The target was a carboxymuconolactone decarboxylase family protein from an unclassified Streptomyces.

Target sequence: MTDRQRELIILRTAHRRGGSFVYDRHRAIAGSCGLDTRETAATAQALGEHPWADGELALLEASDALAAGEPLPQPLWDRLAGELPPEQLIELLILTGQCATMCATLGALHTPPDGGRTLSDGDSP

Starting minibinder sequence: SDLERLTERTLALLNKAPAVVITEPDKEKALETARDIYRELREDGVRSSAQIAEDYIVAVEQR

Predicted complex (target, then binder):
């Protein structure tokens, strides 16, 4: 996959998983990956609000489904398989999972204990 | 097949998950491990996983 394709998948997955560290980092570097500012902002909007190219729309839709833990609908799979070789389909699946895992990991570790709760023992009470 | 080998290789690299480095309390050790994982992924041509490993390096640097 191209740098642009990877960046679209990462931005969309991080947006859908609430991974602010990952999203903000990739928003800052998106220009070096071939996204302009409008396209970068559009990854955090409803997909119909930007005229995505058909192949890129398919990637963003796949990111949404995979970030939600849902199977890819057959029509979406057929669109992706018509444009991507099998290696890139596997790359897409692995990348979304790795991005989601990073978002969850950083979220859990960067969140301070609740308002008055410590990390001393897991759940102190 | 080549697809099966790529899949097995990718899953093996996922088991070395860069996420482990975030929980390492020794920052210099965490960076060393994350950079080694990044180089291994780059050398093996697993560029999407290498991008995620780079994100972990940046996260550790900001600790």

All structures and binding effects described here were computed rather than measured, and may be mistaken.

## Step 1: Ile22 and Ile52

The binder's Ile22 was changed to Leu and Ile52 to Asn, and the predicted result was poorer binding. Neither this variant nor the starting design could be placed reliably on the target, so contacts offered no explanation. The starting design remained the reference, meaning the best design so far and the basis for the next step.

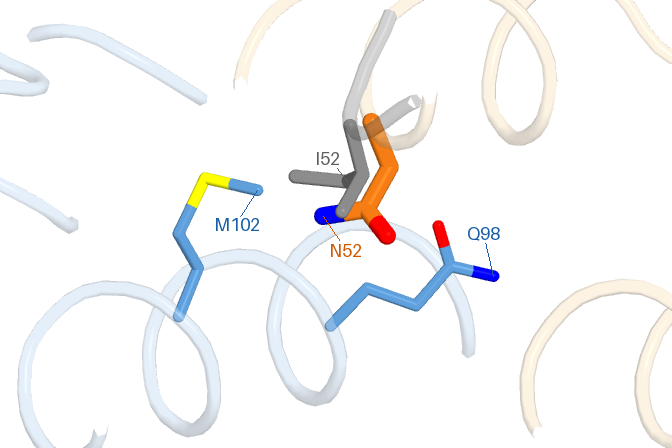
Ile52 to Asn near target Gln98 and Met102, with the old binder laid onto the new pose (old side chain gray, new orange, target residues blue). Throughout, dashed lines are the polar contacts of just the one model drawn; some don't hold up in repeat predictions, and the text doesn't count them.

## Step 2: Val46 and Gln51

Introducing Val46 to Ala and Gln51 to Val was predicted to raise binding greatly. A credible pose emerged, in which Val51, in the binder's third helix, rested against target Arg6, plausibly meeting the hydrocarbon part of that side chain. Ala46, in the preceding loop, made no consistent contact. Although their separate contributions were unclear, both replacements entered the reference.

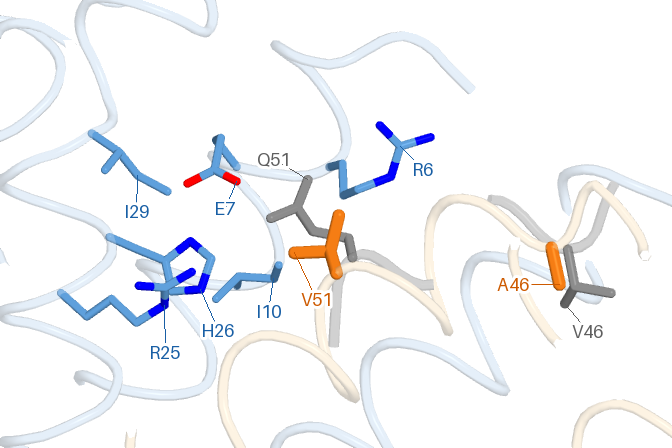
Gln51 to Val and Val46 to Ala, with target Arg6, Glu7, Ile10, Arg25 and His26.

## Step 3: Glu54

For Glu54 to Asp, the computed effect on binding was strongly unfavorable. In the third helix, Glu54 had formed a salt bridge with target Arg25 and touched target Leu119, whereas the variant had no reliable pose. Aspartate keeps the charge but is one methylene shorter and less suited to helices, so reach or helix stability may have suffered. Glu54 was retained.

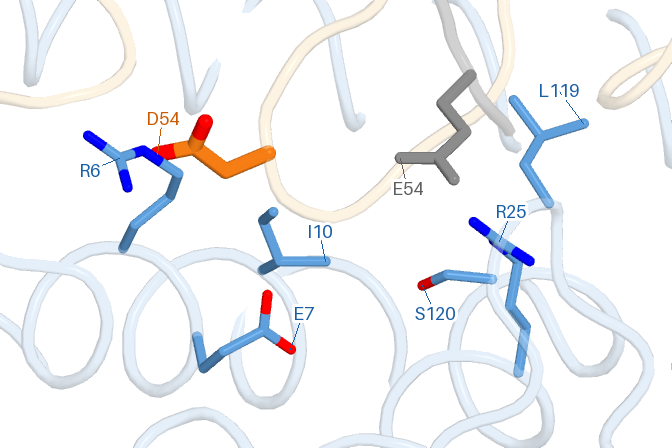
Glu54 to Asp near target Arg25 and Leu119, with the variant laid onto the earlier pose.

## Step 4: Asp36

With Asp36 to Ser, the modelled result was essentially unchanged binding. Neither residue at this position in the second helix engaged the target consistently, which probably explained why the charge was dispensable. The reference kept Asp36.

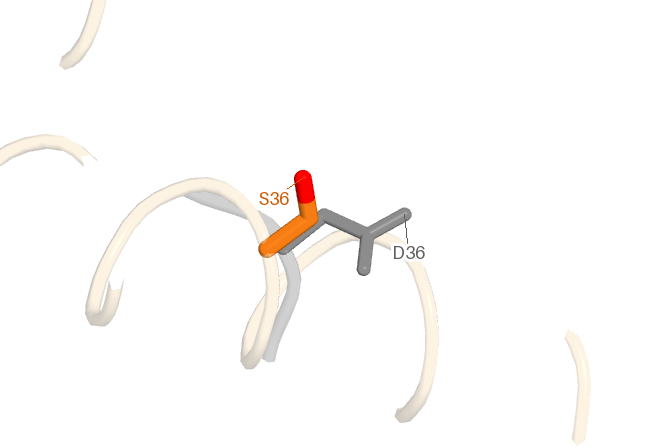
Asp36 to Ser, with no target residue close enough to be drawn.

## Step 5: Ala59

Introducing Ala59 to Phe was predicted to lower binding sharply. Ala59, late in the third helix, had nestled against target Phe21 and Leu106, and the variant could no longer be positioned with confidence. Those hydrophobic neighbours apparently left too little room for a rigid aromatic ring. Ala59 stayed.

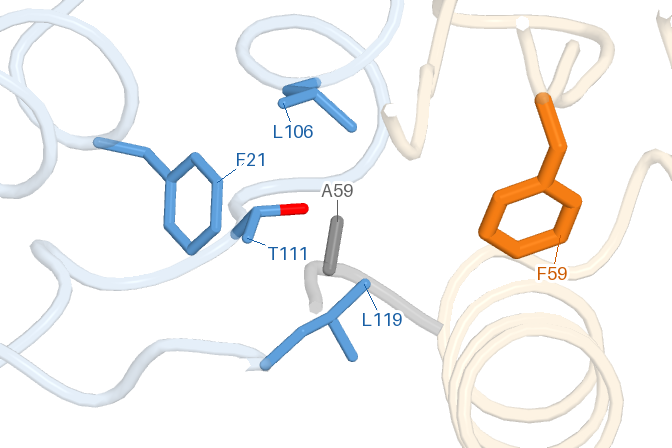
Ala59 to Phe near target Phe21 and Leu106, with the variant laid onto the earlier pose.

## Step 6: Ser48 and Ile52

For Ser48 to Asp together with Ile52 to Ala, the expected effect on binding was highly unfavorable. In the third helix, Ser48 had hydrogen-bonded to target Arg6 and Glu91 and touched Leu95, while Ile52 had covered target Leu95, Gln98, Cys99 and Met102. No dependable pose remained. Aspartate may have repelled Glu91, and alanine may have left the hydrophobic patch unfilled. Neither was kept.

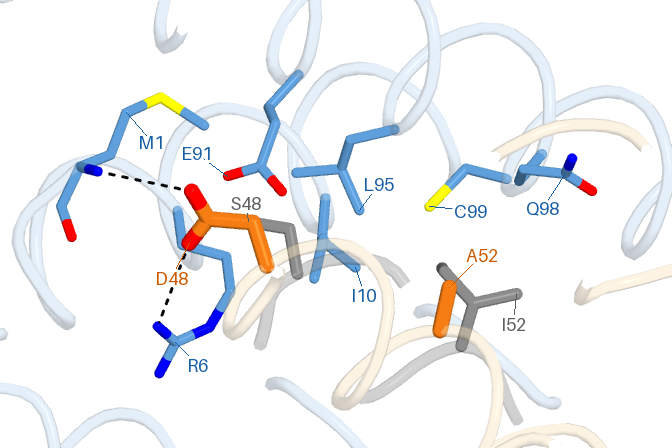
Ser48 to Asp and Ile52 to Ala, with target Arg6, Glu91, Leu95, Gln98 and Cys99.

## Step 7: Glu61

With Glu61 to Ala, the predicted outcome was poorer binding. Glu61, near the end of the third helix, had only grazed target Arg117. Alanine made no persistent contact, although binder Ile52 newly reached target Ile10. A loose attraction to the arginine may have been lost, but the contacts explained little. Glu61 was retained.

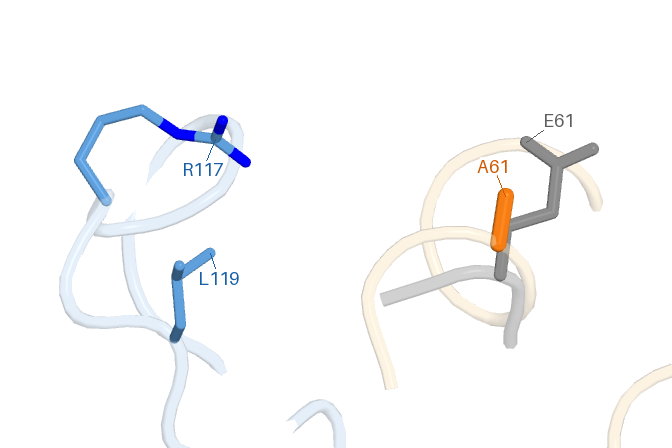
Glu61 to Ala, with target Arg117 and Leu119.

## Step 8: Val51

Introducing Val51 to Gln, which restored the starting residue, was predicted to lower binding. Glutamine lay against target His26 instead of Arg6. Because Ala46 was still present, this comparison isolated a benefit from Val51, perhaps because a compact nonpolar group suited the stem of Arg6. Valine stayed in the reference.

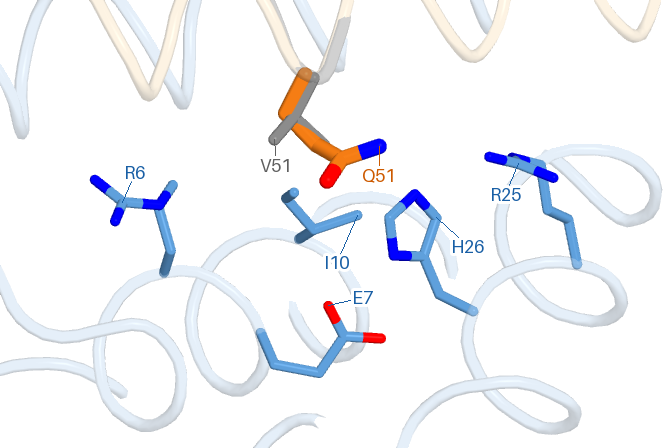
Val51 to Gln, with target Arg6, Arg25 and His26.

## Step 9: Ala34 and Ala59

For Ala34 to Leu combined with Ala59 to Lys, the computed effect on binding was favorable. Position 34, in the second helix, had no lasting target contact with either residue. Lys59 preserved the packing on target Phe21 and Leu106 and added a hydrogen bond to His110, its flexible chain presumably fitting where a ring had not. In the first helix, Thr7 and Pro18 gained contacts with target Ile94 and Thr105, respectively. Both replacements were carried forward, though this step could not apportion the gain.

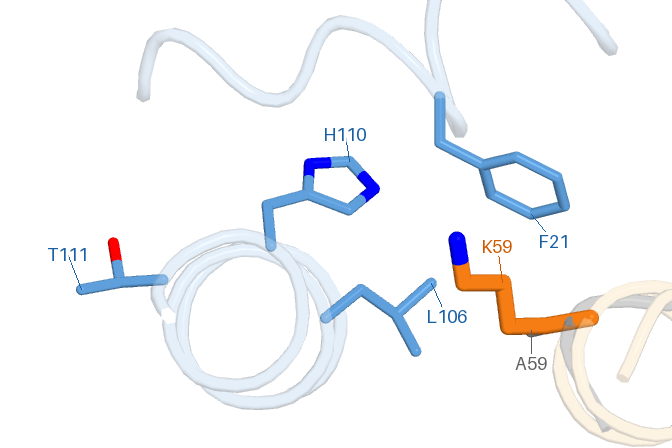
Ala59 to Lys, with target Phe21, Leu106 and His110.

## Step 10: Lys59

When Lys59 was returned to Ala, the modelled result was improved binding. Alanine still met target Phe21 and Leu106, but the bond to His110 disappeared, as did the new Thr7 and Pro18 contacts. Instead, binder Val21 reached target Thr105 and binder Arg47 formed a salt bridge with target Asp3. This variant became the reference.

It differed from the design of step 2 only by Leu34, so the earlier gain was attributable to leucine and not to the lysine's hydrogen bond. Leu34 may have acted indirectly, by steadying the binder's fold.

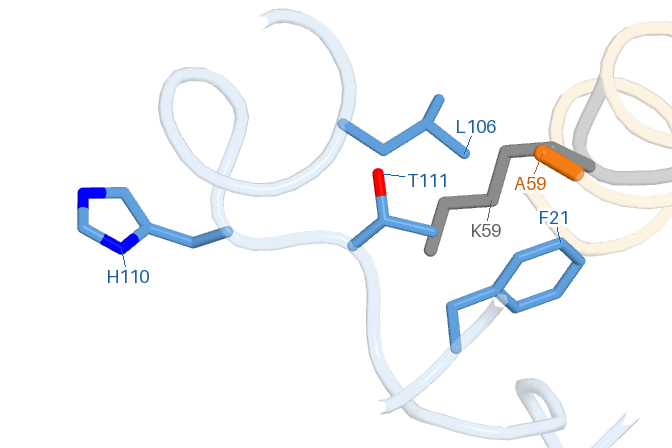
Lys59 to Ala, with target Phe21, Leu106 and His110.

## Step 11: Leu14 and Asp55

Introducing Leu14 to Lys and Asp55 to Phe was predicted to lower binding greatly. Leu14, in the first helix, had leaned on target Gln98. Asp55, in the third, had made a salt bridge with target Arg25, a hydrogen bond to His26 and contact with Met102. The variant lacked a trustworthy pose. Phenylalanine could supply neither polar interaction, and lysine put a charge at a packing position, so either might have been responsible. Both were discarded.

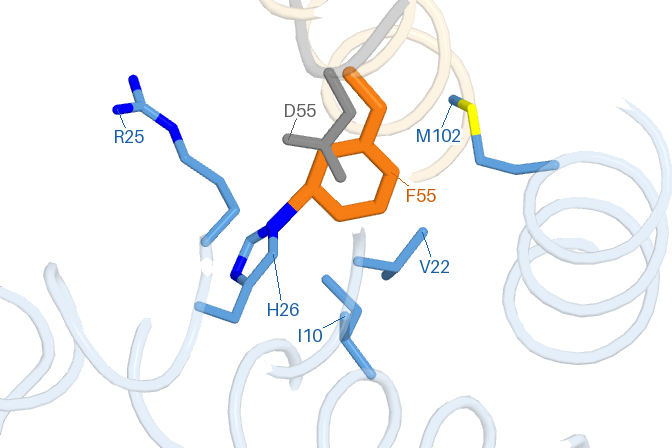
Asp55 to Phe, with target Arg25, His26 and Met102.

## Step 12: Leu14

For Leu14 to Phe, the expected effect on binding was markedly unfavorable. The ring extended leucine's contact with target Gln98 to Gly97 and Thr101, and binder Gln62 gained target Phe21. However, binder Leu3 and Leu11 lost their hold on target Glu87 and Ile94, respectively. The added bulk may have shifted the first helix away from those partners. Leu14 was retained.

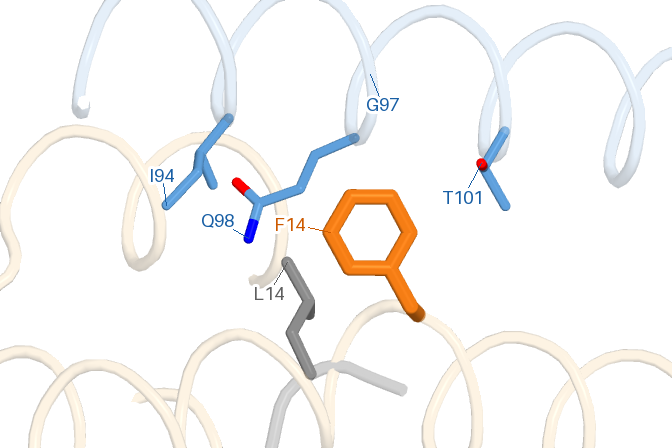
Leu14 to Phe near target Ile94, Gly97, Gln98 and Thr101, with the old binder laid onto the new pose.

## Step 13: Ser48 and Ile52

With both Ser48 and Ile52 changed to Ala, the predicted result was much poorer binding. Serine had hydrogen-bonded to target Arg6 and Glu91, isoleucine had filled the patch around target Leu95, Cys99 and Met102, and without them no convincing pose was found. Since no charge was added, repulsion was not needed to explain such a loss. Ile52 to Ala, shared with step 6, was a plausible cause, but both variants also removed the serine hydroxyl. The reference stood.

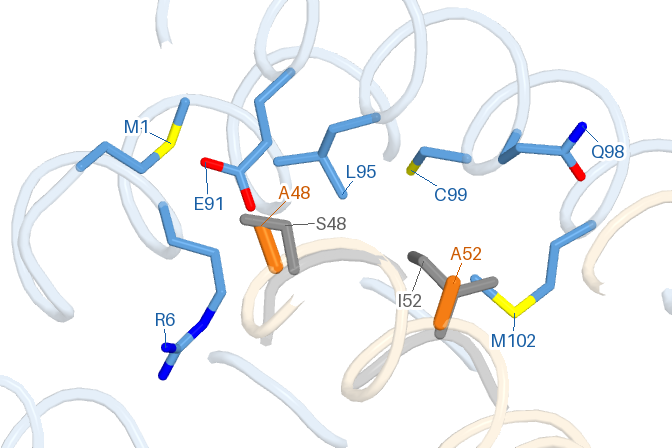
Ser48 to Ala and Ile52 to Ala, with target Arg6, Glu91, Leu95, Cys99 and Met102.

## Step 14: Pro18

Introducing Pro18 to Arg was predicted to raise binding. Proline, in the first helix, had only brushed target Thr101 and Thr105, whereas arginine packed against both, although binder Val21 and Tyr56 lost contact with Thr105. The longer side chain probably covered the threonines better, and removing proline may also have favored a regular helix. Arg18 joined the reference.

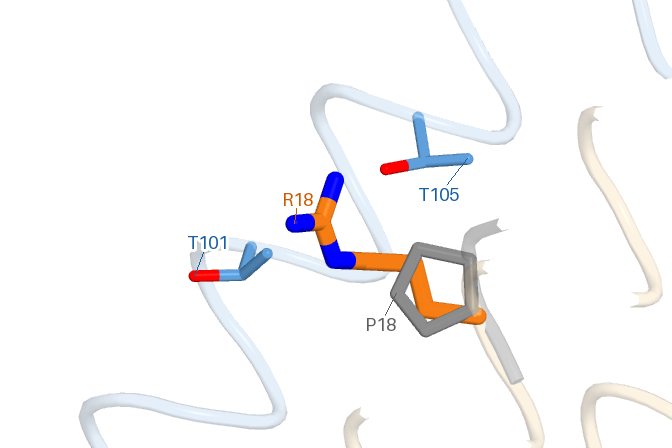
Pro18 to Arg, with target Thr101 and Thr105.

## Step 15: Arg18 and Tyr56

For Arg18 to Lys with Tyr56 to Phe, the computed effect on binding was strongly unfavorable. Lysine kept target Thr101 but left Thr105 and hydrogen-bonded to Gln98. In the third helix, Phe56 lay on target Met102 and Leu106 as tyrosine had. Binder Ser48 gained a hydrogen bond to target Arg6, and binder Ile52 a contact with target Gln98. These modest shifts did not readily explain so large a loss, which could have reflected the missing guanidinium group, the missing hydroxyl or both. Neither replacement was adopted.

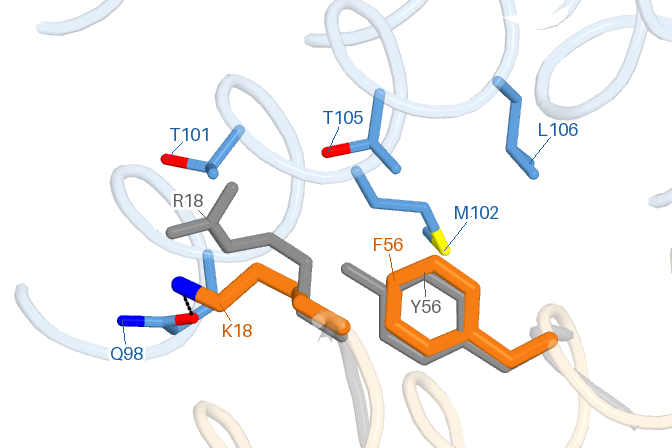
Arg18 to Lys and Tyr56 to Phe, with target Gln98, Thr101, Met102, Thr105 and Leu106.

## Step 16: Leu14 and Val51

With Leu14 to Phe and Val51 to Ala, the modelled outcome was poorer binding. Phe14 touched target Ile94 as well as Gln98, while Ala51 scarcely reached target Arg6, on which valine had rested. The result agreed with the earlier preferences for Leu14 and Val51, without showing how much each replacement cost. The reference was unchanged.

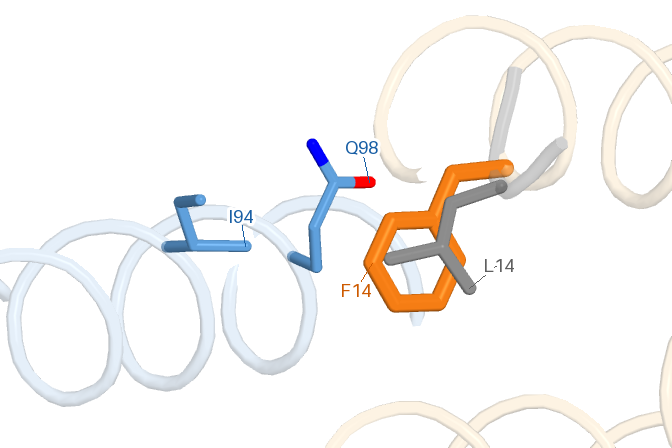
Leu14 to Phe, with target Ile94 and Gln98.

## Step 17: Ser48 and Tyr56

Introducing Ser48 to Tyr and Tyr56 to Phe was predicted to lower binding steeply. Tyr48 still touched target Arg6 and Glu91 but lacked serine's hydrogen bond to Glu91 and its contact with Leu95, suggesting a site too tight for a ring. Phe56 again preserved the packing on target Met102 and Leu106, yet its presence in a second large loss raised the possibility that the tyrosine hydroxyl mattered. Neither was kept.

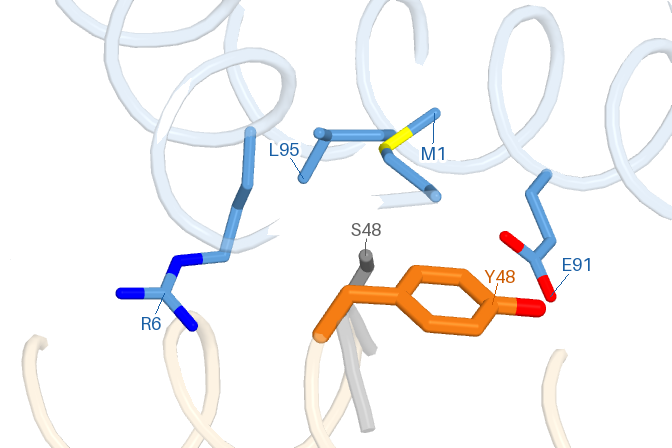
Ser48 to Tyr, with target Arg6, Glu91 and Leu95.

## Step 18: Tyr56 and Ala59

For Tyr56 to Ser with Ala59 to Arg, the expected effect on binding was highly unfavorable. Serine lost target Leu106 and only skimmed Met102, which also lost contact with binder Asp55. Arg59 retained target Phe21 and Leu106 and added hydrogen bonds to His110 and the Leu106 backbone, while binder Leu11 and Arg18 gained interactions with target Gln98. The new polar contacts may have been poor compensation for the missing ring, or arginine may itself have been costly, as lysine had been. Both were discarded.

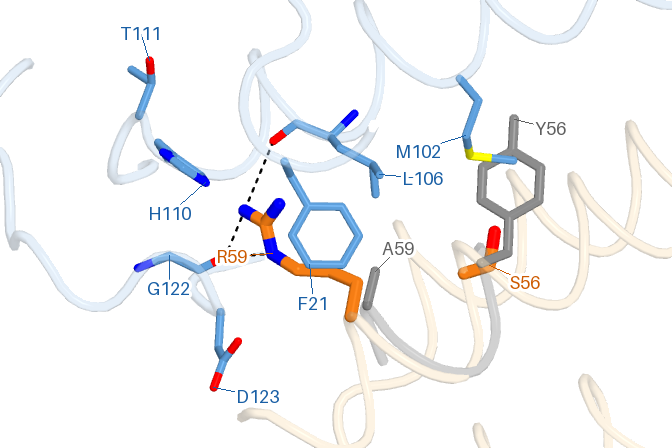
Tyr56 to Ser and Ala59 to Arg, with target Phe21, Met102, Leu106 and His110.

## Step 19: Thr10 and Asn15

With Thr10 to Val and Asn15 to Tyr, both in the first helix, the predicted result was little change in binding. Valine reached target Ile94, which threonine had not consistently touched, while tyrosine gave up asparagine's marginal contact with target Gln98. Binder Arg18 exchanged packing on target Thr105 for a hydrogen bond to it. These effects were probably small or offsetting, and the replacements were not adopted.

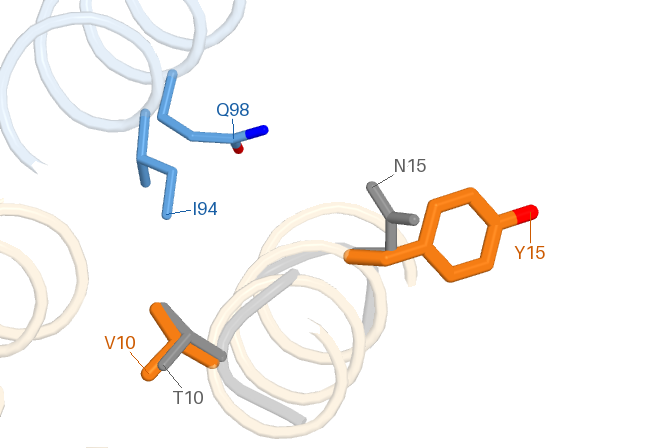
Thr10 to Val and Asn15 to Tyr, with target Ile94 and Gln98.

## The resulting design and the target's preferences

The best design was that of step 14, carrying Pro18 to Arg, Ala34 to Leu, Val46 to Ala and Gln51 to Val. It had a confidently modelled interface and was predicted to bind far better than the starting design.

Final sequence: SDLERLTERTLALLNKARAVVITEPDKEKALETLRDIYRELREDGARSSAVIAEDYIVAVEQR

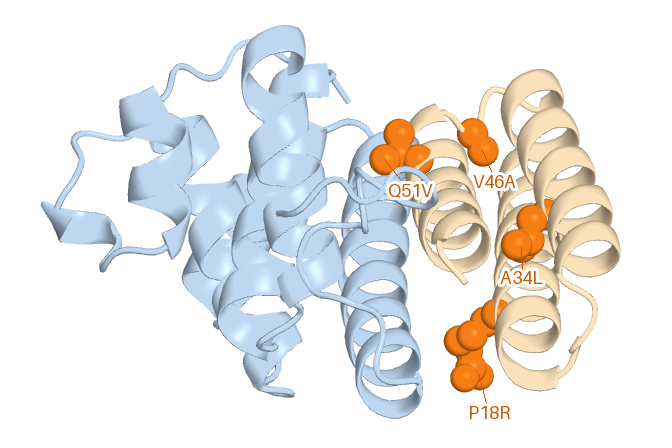
The final complex, with the target pale blue, the binder pale orange and side chains differing from the start shown as orange spheres.

The predictions favored an interface carried mainly by the binder's third helix. Its nonpolar contacts came from Val51 on target Arg6, Ile52 on target Leu95, Cys99 and Met102, Tyr56 on target Met102 and Leu106, and a small Ala59 against target Phe21 and Leu106. Binder Val58 and Gln62 also met Phe21. Its polar contacts came from a small hydroxyl at position 48 for target Glu91, a basic Arg47 for target Asp3, and the acidic Glu54 and Asp55 for target Arg25, with Asp55 also bonding to target His26. Positions 48, 52, 55 and 56 were altered only in pairs of replacements, so their individual requirements were less certain.

Along the first helix, the predictions favored leucine at position 14 against target Gln98 and arginine at position 18 across target Thr101 and Thr105, supported by Leu3, Leu11 and Ile22. They also favored Leu34 and Glu61, despite little or no direct contact. They argued against phenylalanine at positions 14 or 59, lysine at 59, glutamine at 51 and shortening Glu54, and more tentatively against disturbing Ser48, Ile52, Asp55 or Tyr56. Overall, they favored side chains sized to their sites over larger ones that merely added contacts.